# Designing a helical minibinder against YhbY

A glutamate projects from a helix of YhbY, a bacterial RNA-binding protein involved in ribosome assembly, and three arginines of the starting minibinder gather around it. Nearby, a second target helix offers alanine, valine and histidine side chains. All structures and binding outcomes described here come from computation, not measurement.

Target sequence: MLTPKQRKYLEKEAHEMTPTAFIGKNGLTATVVHAVVENIDKNELIKVKIQKDAPVDKREAAQKIAEASGAEIVRIIGGTIILFKPLKENSRFPLP

Starting binder, 63 residues: SMAEELQRMIEFLEQLVMMLLNMPISDSEEAREMRRMLIRALLKIIARLQRRKERAERRERNQ

The predicted pose of the binder on its target:
């Protein structure tokens, strides 16, 4: 769904953001899924941090939280997953 | 206690969320949307139970 130009735009917007959800040593749990769903619904664009000790495959975890939330994966870089789900109205991130 | 019973219900529902997320389903958008709707419904119930548990814990502390 996202074009390369749109991904670049969202990566730039996300650059200074701090993570609002974390995947730690217990892996992907319902608590983490809940945090992702709540944060993406409010903020449209979020970072999820995968901690060093998390027993997860990065791509698999990203796919699961994106699927659960209905978000798009913007990028997976280092231990960070960037997710995007625009509001239907008055999105703060008008896609190019 | 009421708080302990609510916690067990929360843990059960959390297990259901993760089972739904991890189970294989058909590769249709309808099936994926249904799973998302169920997960979101379960998360809403969990949030209500967590608030009830917090209230119960406060009452037990104030006795």
């Amino acid at each position: 769904m996202l074009t390369p130009k749109q991904r670049k735009y969202l990566e730039k917007e996300a650059h200074e953001m701090t993570p609002t959800a974390f995947i730690g040593k217990n892996g992907l749990t319902a608590t983490v899924v809940h945090a992702v769903v709540e944060n993406i619904d409010k903020n449209e664009l979020i970072k999820v941090k995968i901690q060093k000790d998390a027993p997860v495959d990065k791509r698999e975890a990203a796919q699961k939280i994106a699927e659960a939330s209905g978000a798009e994966i913007v990028r997976i870089i280092g231990g960070t997953i960037i997710l995007f789900k625009p509001l239907k109205e008055n999105s703060r991130f008008p896609l190019p | 206690s009421m708080a302990e019973e609510l916690q067990r219900m929360i843990e059960f529902l959390e297990q259901l969320v993760m089972m739904l997320l991890n189970m294989p389903i058909s590769d249709s958008e309808e099936a994926r949307e249904m799973r998302r709707m169920l997960i979101r419904a379960l998360l809403k119930i969990i949030a209500r139970l967590q608030r009830r548990k917090e209230r119960a814990e406060r009452r037990e502390r104030n006795q």

That glutamate is target Glu67, and its partners are binder Arg32, Arg35 and Arg36. Each candidate is made by mutating the incumbent, the best binder so far.

1. Glu14, which rests against target Ala30 from the binder's first helix, changes to Phe. The candidate ranks far lower. The ring reaches target Leu28, Thr29, Ala30 and Val33, while binder Met18 loses Leu28 and Thr29, suggesting that it crowds out a better-fitting neighbor.

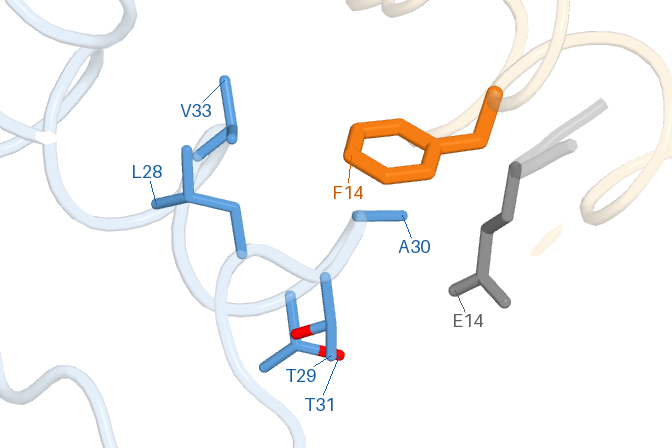
Glu14 to Phe beside target Leu28, Thr29, Ala30 and Val33, with the old side chain gray, the new one orange and target residues blue. These views use one predicted model apiece and draw its polar contacts as dashes; the text goes by what most predictions agree on, which may be fewer bonds.

2. Three mutations come together: Met18 to Thr, Arg36 to His and Leu43 to Lys. On the target, Met18 covers Leu28, Thr29 and Ala30, Arg36 meets Glu67 and Ala68, and Leu43 touches His34 and Val37. Predicted binding is sharply reduced, with no reliable bound arrangement. Making two hydrophobic contact residues polar is a plausible cause, though no mutation is isolated.

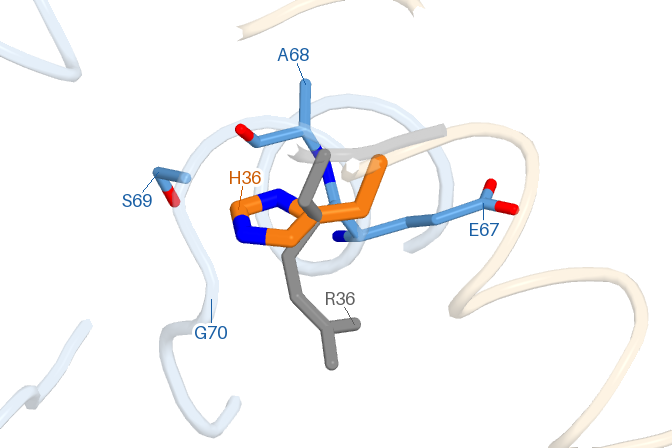
Arg36 to His near target Glu67, Ala68, Ser69 and Gly70.

3. Met18 to Phe alone alters the residue lying across target Leu28, Thr29 and Ala30. This is predicted to destabilize the complex greatly, and the binder's placement becomes uncertain. Both residues are hydrophobic, so shape probably matters: methionine can bend where a ring cannot.

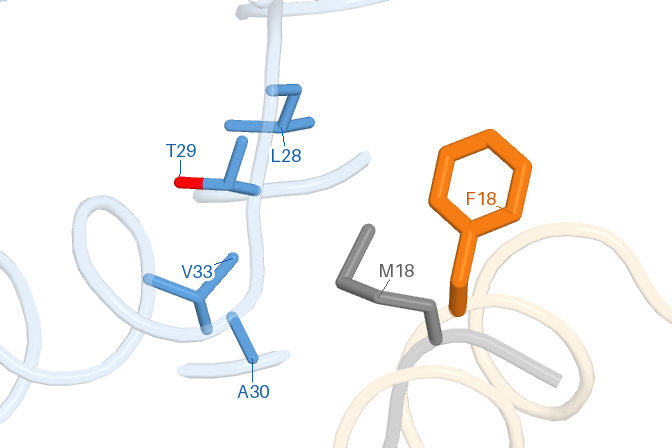
Met18 to Phe beside target Leu28, Thr29, Ala30 and Val33.

4. Glu14 to Arg and Val17 to Ile change two contacts with target Ala30, while Leu21 to Tyr changes one with target Lys64. A much weaker binder is expected. The model cannot place it with confidence, so excess bulk along the first helix is only a possible explanation.

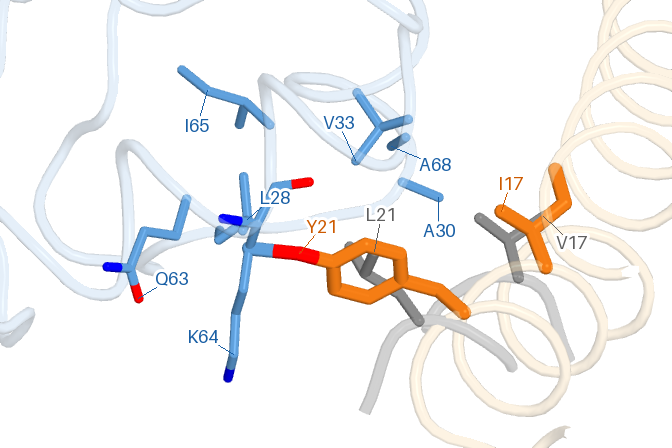
Leu21 to Tyr and Val17 to Ile among target Leu28, Ala30, Val33, Lys64 and Ala68.

5. On the second helix, Leu43 to Phe enlarges the residue facing target His34 and Val37. The modelled interface improves, and this candidate becomes the incumbent. Phe43 lies against target Val33 and His34, while binder Met18 gains Val33 and binder Arg40 gains Val37. A broad ring seems to suit this largely nonpolar helix face.

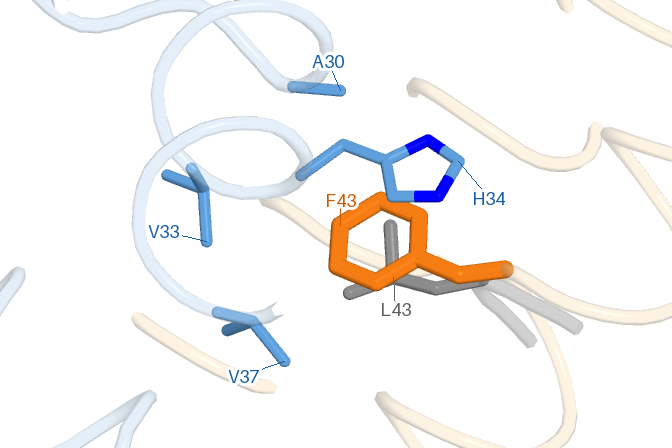
Leu43 to Phe against target Val33, His34 and Val37.

6. Arg36 to Tyr replaces a residue that now touches target Glu67, Ala68 and Gly70, holding Glu67 by a salt bridge and a backbone hydrogen bond. Predicted binding is reduced. Tyrosine sits over target Ala68, Ser69 and Gly70 and hydrogen-bonds to Lys85, while binder Arg32 also leaves Glu67. The new hydrogen bond may not repay the lost charge pairs.

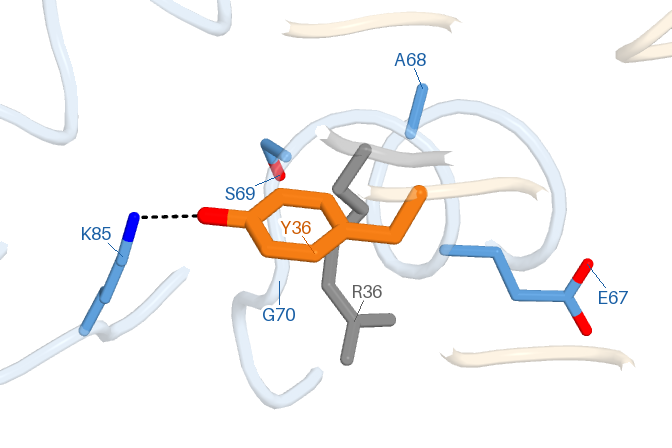
Arg36 to Tyr with target Glu67 through Gly70 and Lys85.

7. Met18 to Arg puts a charge on the residue touching target Leu28, Thr29, Ala30 and Val33. The candidate ranks far lower and has no dependable bound structure. Arginine is flexible too, but its charge is probably costly to bury against this uncharged patch.

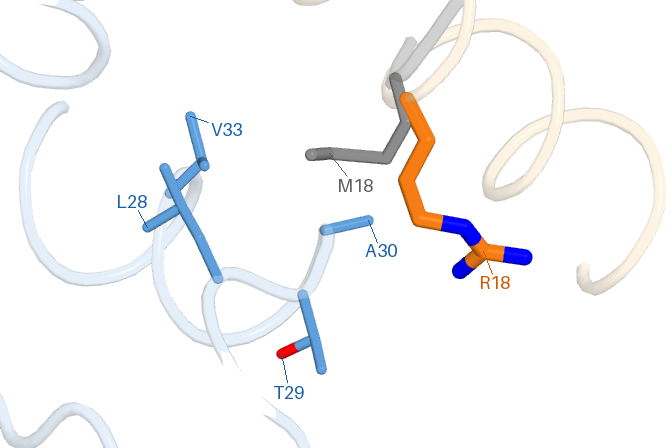
Met18 to Arg beside target Leu28, Thr29, Ala30 and Val33.

8. Met18 to Val, Arg36 to His and Phe43 to Leu alter the contacts around target Leu28, Glu67 and His34, respectively. The modelled interface deteriorates severely. Val18 hardly reaches its patch, His36 trades target Glu67 for backbone hydrogen bonds to Ala68 and Gly70, and Leu43 returns to His34 and Val37. Lost reach at position 18 may compound the loss of the ring.

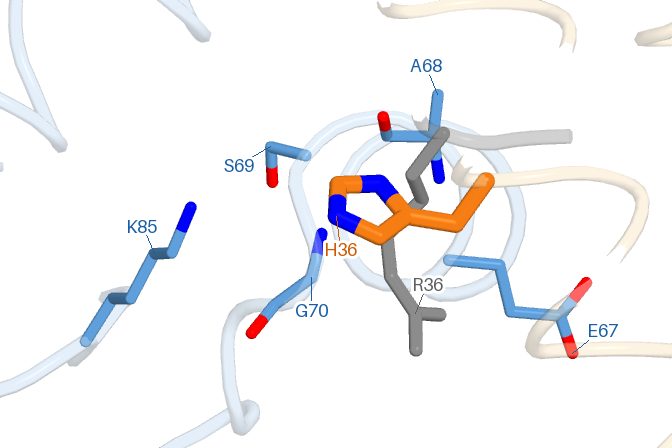
Arg36 to His with target Glu67 through Gly70 and Lys85.

9. Phe43 to His exchanges the ring lying on target Val33 and His34 for another. This candidate is expected to be a far weaker binder. His43 keeps both contacts and adds a hydrogen bond to His34, although binder Met18 loses Val33. The contacts explain little of so large a drop; the cost of stripping water from a polar ring may contribute.

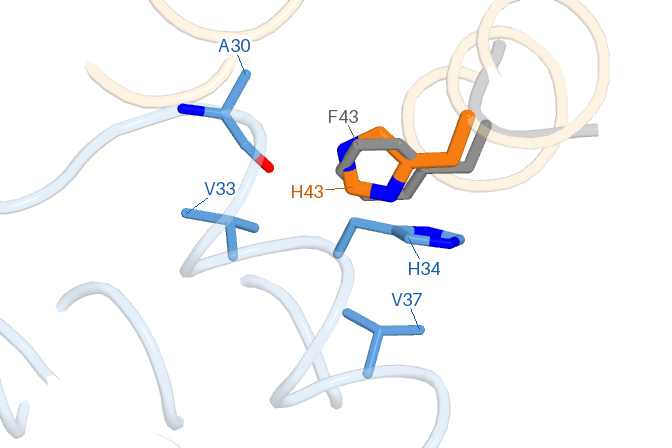
Phe43 to His against target Val33, His34 and Val37.

10. Arg32 to His and Arg36 to Tyr replace two salt-bridge partners of target Glu67, and Phe43 to Val replaces the ring on target Val33 and His34. Predicted binding is greatly reduced. His32 hydrogen-bonds to Glu67, Tyr36 covers target Ala68 through Gly70, and Val43 touches His34 and Val37. Lost charge pairing and thinner packing could both contribute.

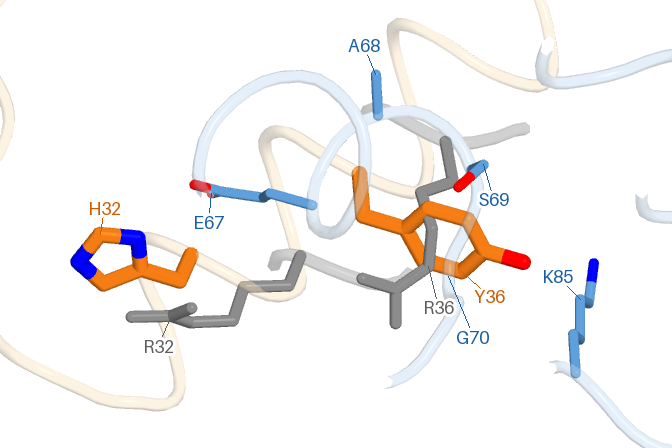
Arg36 to Tyr and Arg32 to His around target Glu67 through Gly70.

11. Leu21 to Met, at target Lys64 and Ala68, accompanies Arg36 to Met, at Glu67, Ala68 and Gly70, and Phe43 to Ala, at Val33 and His34. Together they are predicted to destabilize the complex strongly. Met21 adds target Leu28 and Val33, but Met36 cannot form a salt bridge, Ala43 misses Val33, and binder Asn22 loses its hydrogen bond to Lys64. These losses presumably outweigh the added packing.

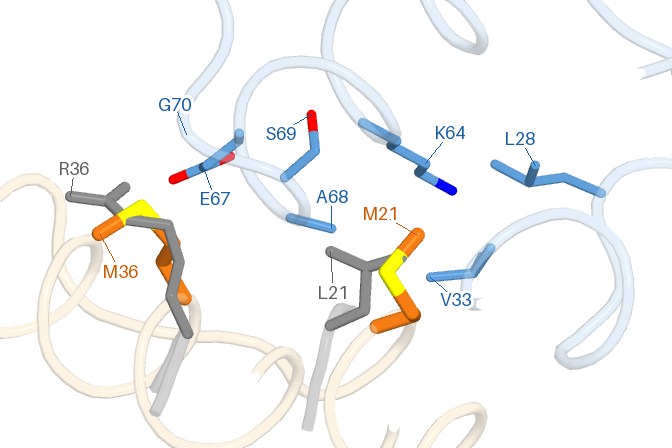
Arg36 to Met and Leu21 to Met among target Leu28, Val33, Lys64, Glu67 and Gly70.

12. Glu14 to Arg, at target Ala30, accompanies Leu21 to Val, at target Lys64 and Ala68, and Ala47 to Ser, which replaces a residue without a consistent target contact. The candidate ranks higher, and all three mutations join Phe43 in the incumbent. Arg14 keeps Ala30, Val21 shifts to target Val33, and Ser47 grazes target His34 and Glu38. Binder Ile25, Ile39 and Phe43 gain target Glu67, Ala68 and Val37, respectively. The smaller valine may let the helices settle more snugly, but the credit cannot be divided.

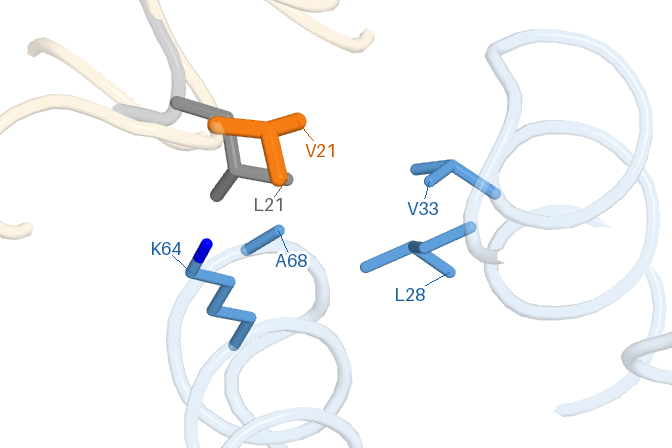
Leu21 to Val among target Leu28, Val33, Lys64 and Ala68.

13. In the binder's loop, Ile25 to Arg changes a residue leaning on target Glu67. Predicted binding is essentially unchanged, so the incumbent stays. Arg25 forms a salt bridge with Glu67 as binder Arg32 loses its own, so one charge pair apparently just replaces another.

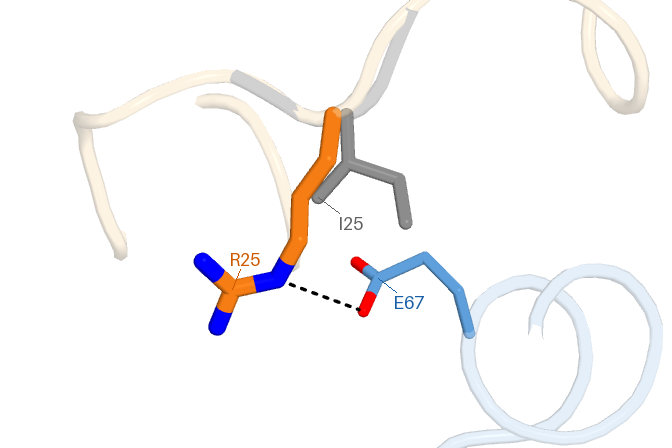
Ile25 to Arg beside target Glu67.

14. Arg36 to Glu reverses the charge of a residue that pairs with target Glu67 and touches Gly70. The candidate ranks about level and is not kept. Glu36 lies against target Ser69 and Gly70 and forms a salt bridge with Lys85. Unlike tyrosine, it finds a full replacement charge pair, which may offset the losses at Glu67.

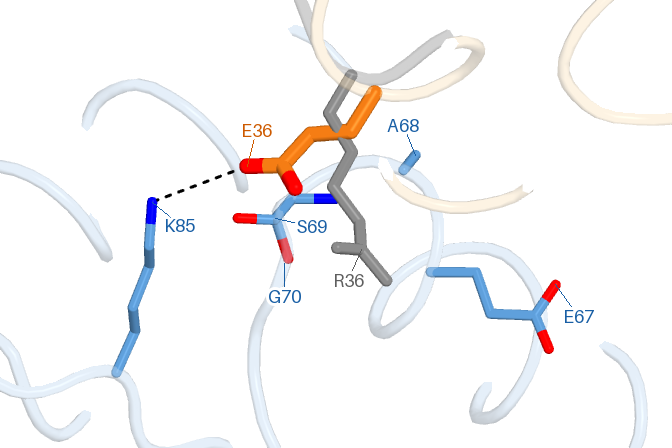
Arg36 to Glu with target Glu67, Ser69, Gly70 and Lys85.

15. Ile25 to Ala shortens the loop residue touching target Glu67. The modelled interface neither improves nor deteriorates appreciably, and Ile25 stays. Alanine still reaches Glu67, suggesting that isoleucine's extra bulk adds little.

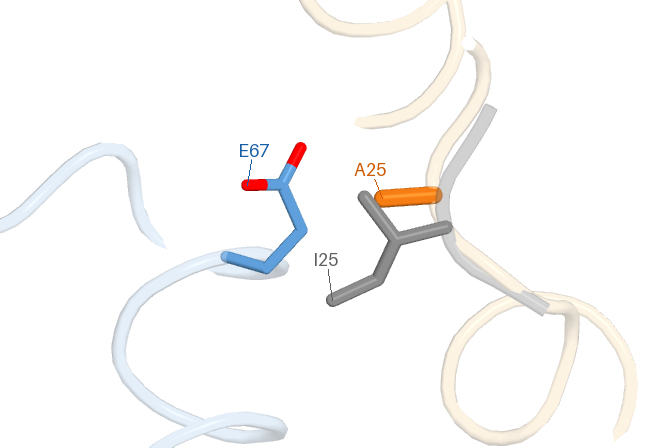
Ile25 to Ala beside target Glu67.

16. Phe43 to Thr replaces the ring now spanning target Val33, His34 and Val37. A weaker binder is expected. Thr43 keeps His34 and Val37 but loses Val33, and binder Arg35 loses its salt bridge to target Glu67. A small, partly polar side chain probably covers this surface less well.

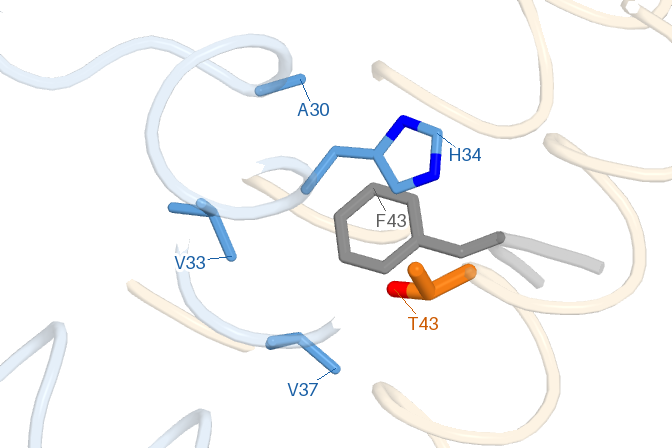
Phe43 to Thr against target Val33, His34 and Val37.

17. Ile25 to Ser makes the loop's contact with target Glu67 polar. Predicted binding stays about the same, and the incumbent remains. Ser25 hydrogen-bonds to Glu67, but binder Arg32 lets go of it and Arg36 loses its backbone hydrogen bond, so the gain and losses may cancel.

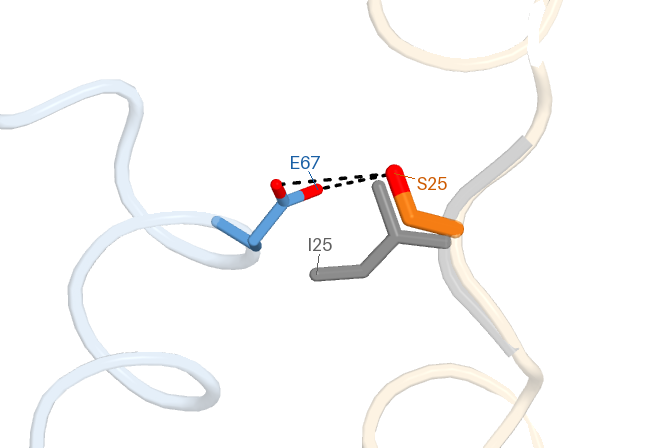
Ile25 to Ser beside target Glu67.

The best design is candidate 12, carrying Glu14 to Arg, Leu21 to Val, Leu43 to Phe and Ala47 to Ser. It ranks far higher than the start, and its interface is predicted with confidence.

Final binder: SMAEELQRMIEFLRQLVMMLVNMPISDSEEAREMRRMLIRALFKIISRLQRRKERAERRERNQ

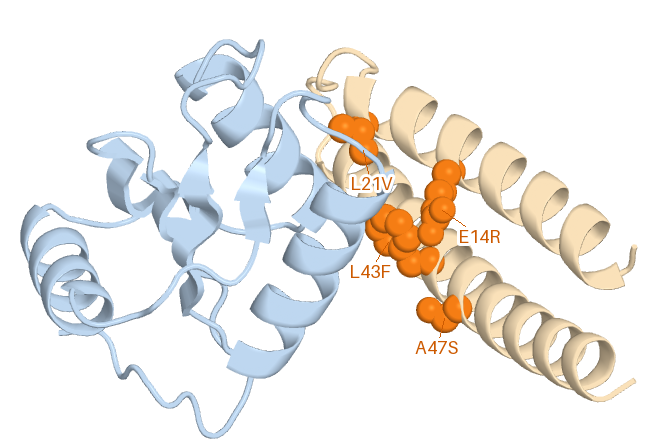
The final complex, with the target pale blue, the binder pale orange and side chains that differ from the start as orange spheres.

Against YhbY, the predictions favor two well-fitted hydrophobic anchors: a flexible Met18 over target Leu28, Thr29 and Ala30, and a nonpolar aromatic Phe43 across target Val33, His34 and Val37. Binder Val17, Val21 and Ile39 extend this packing, although Val21 is supported only in combination with Arg14 and Ser47.

Around the anchors, the favored design has a polar rim. Binder Arg32, Arg35 and Arg36 pair with target Glu67, binder Arg40 pairs with target Asp41, and binder Asn22 hydrogen-bonds to target Lys64. Position 36 accepts arginine or glutamate better than tyrosine, and position 25 tolerates varied side chains, with no predicted gain from offering Glu67 another polar partner. The predictions argue against phenylalanine at 14, a ring or positive charge at 18, and smaller or more polar residues at 43.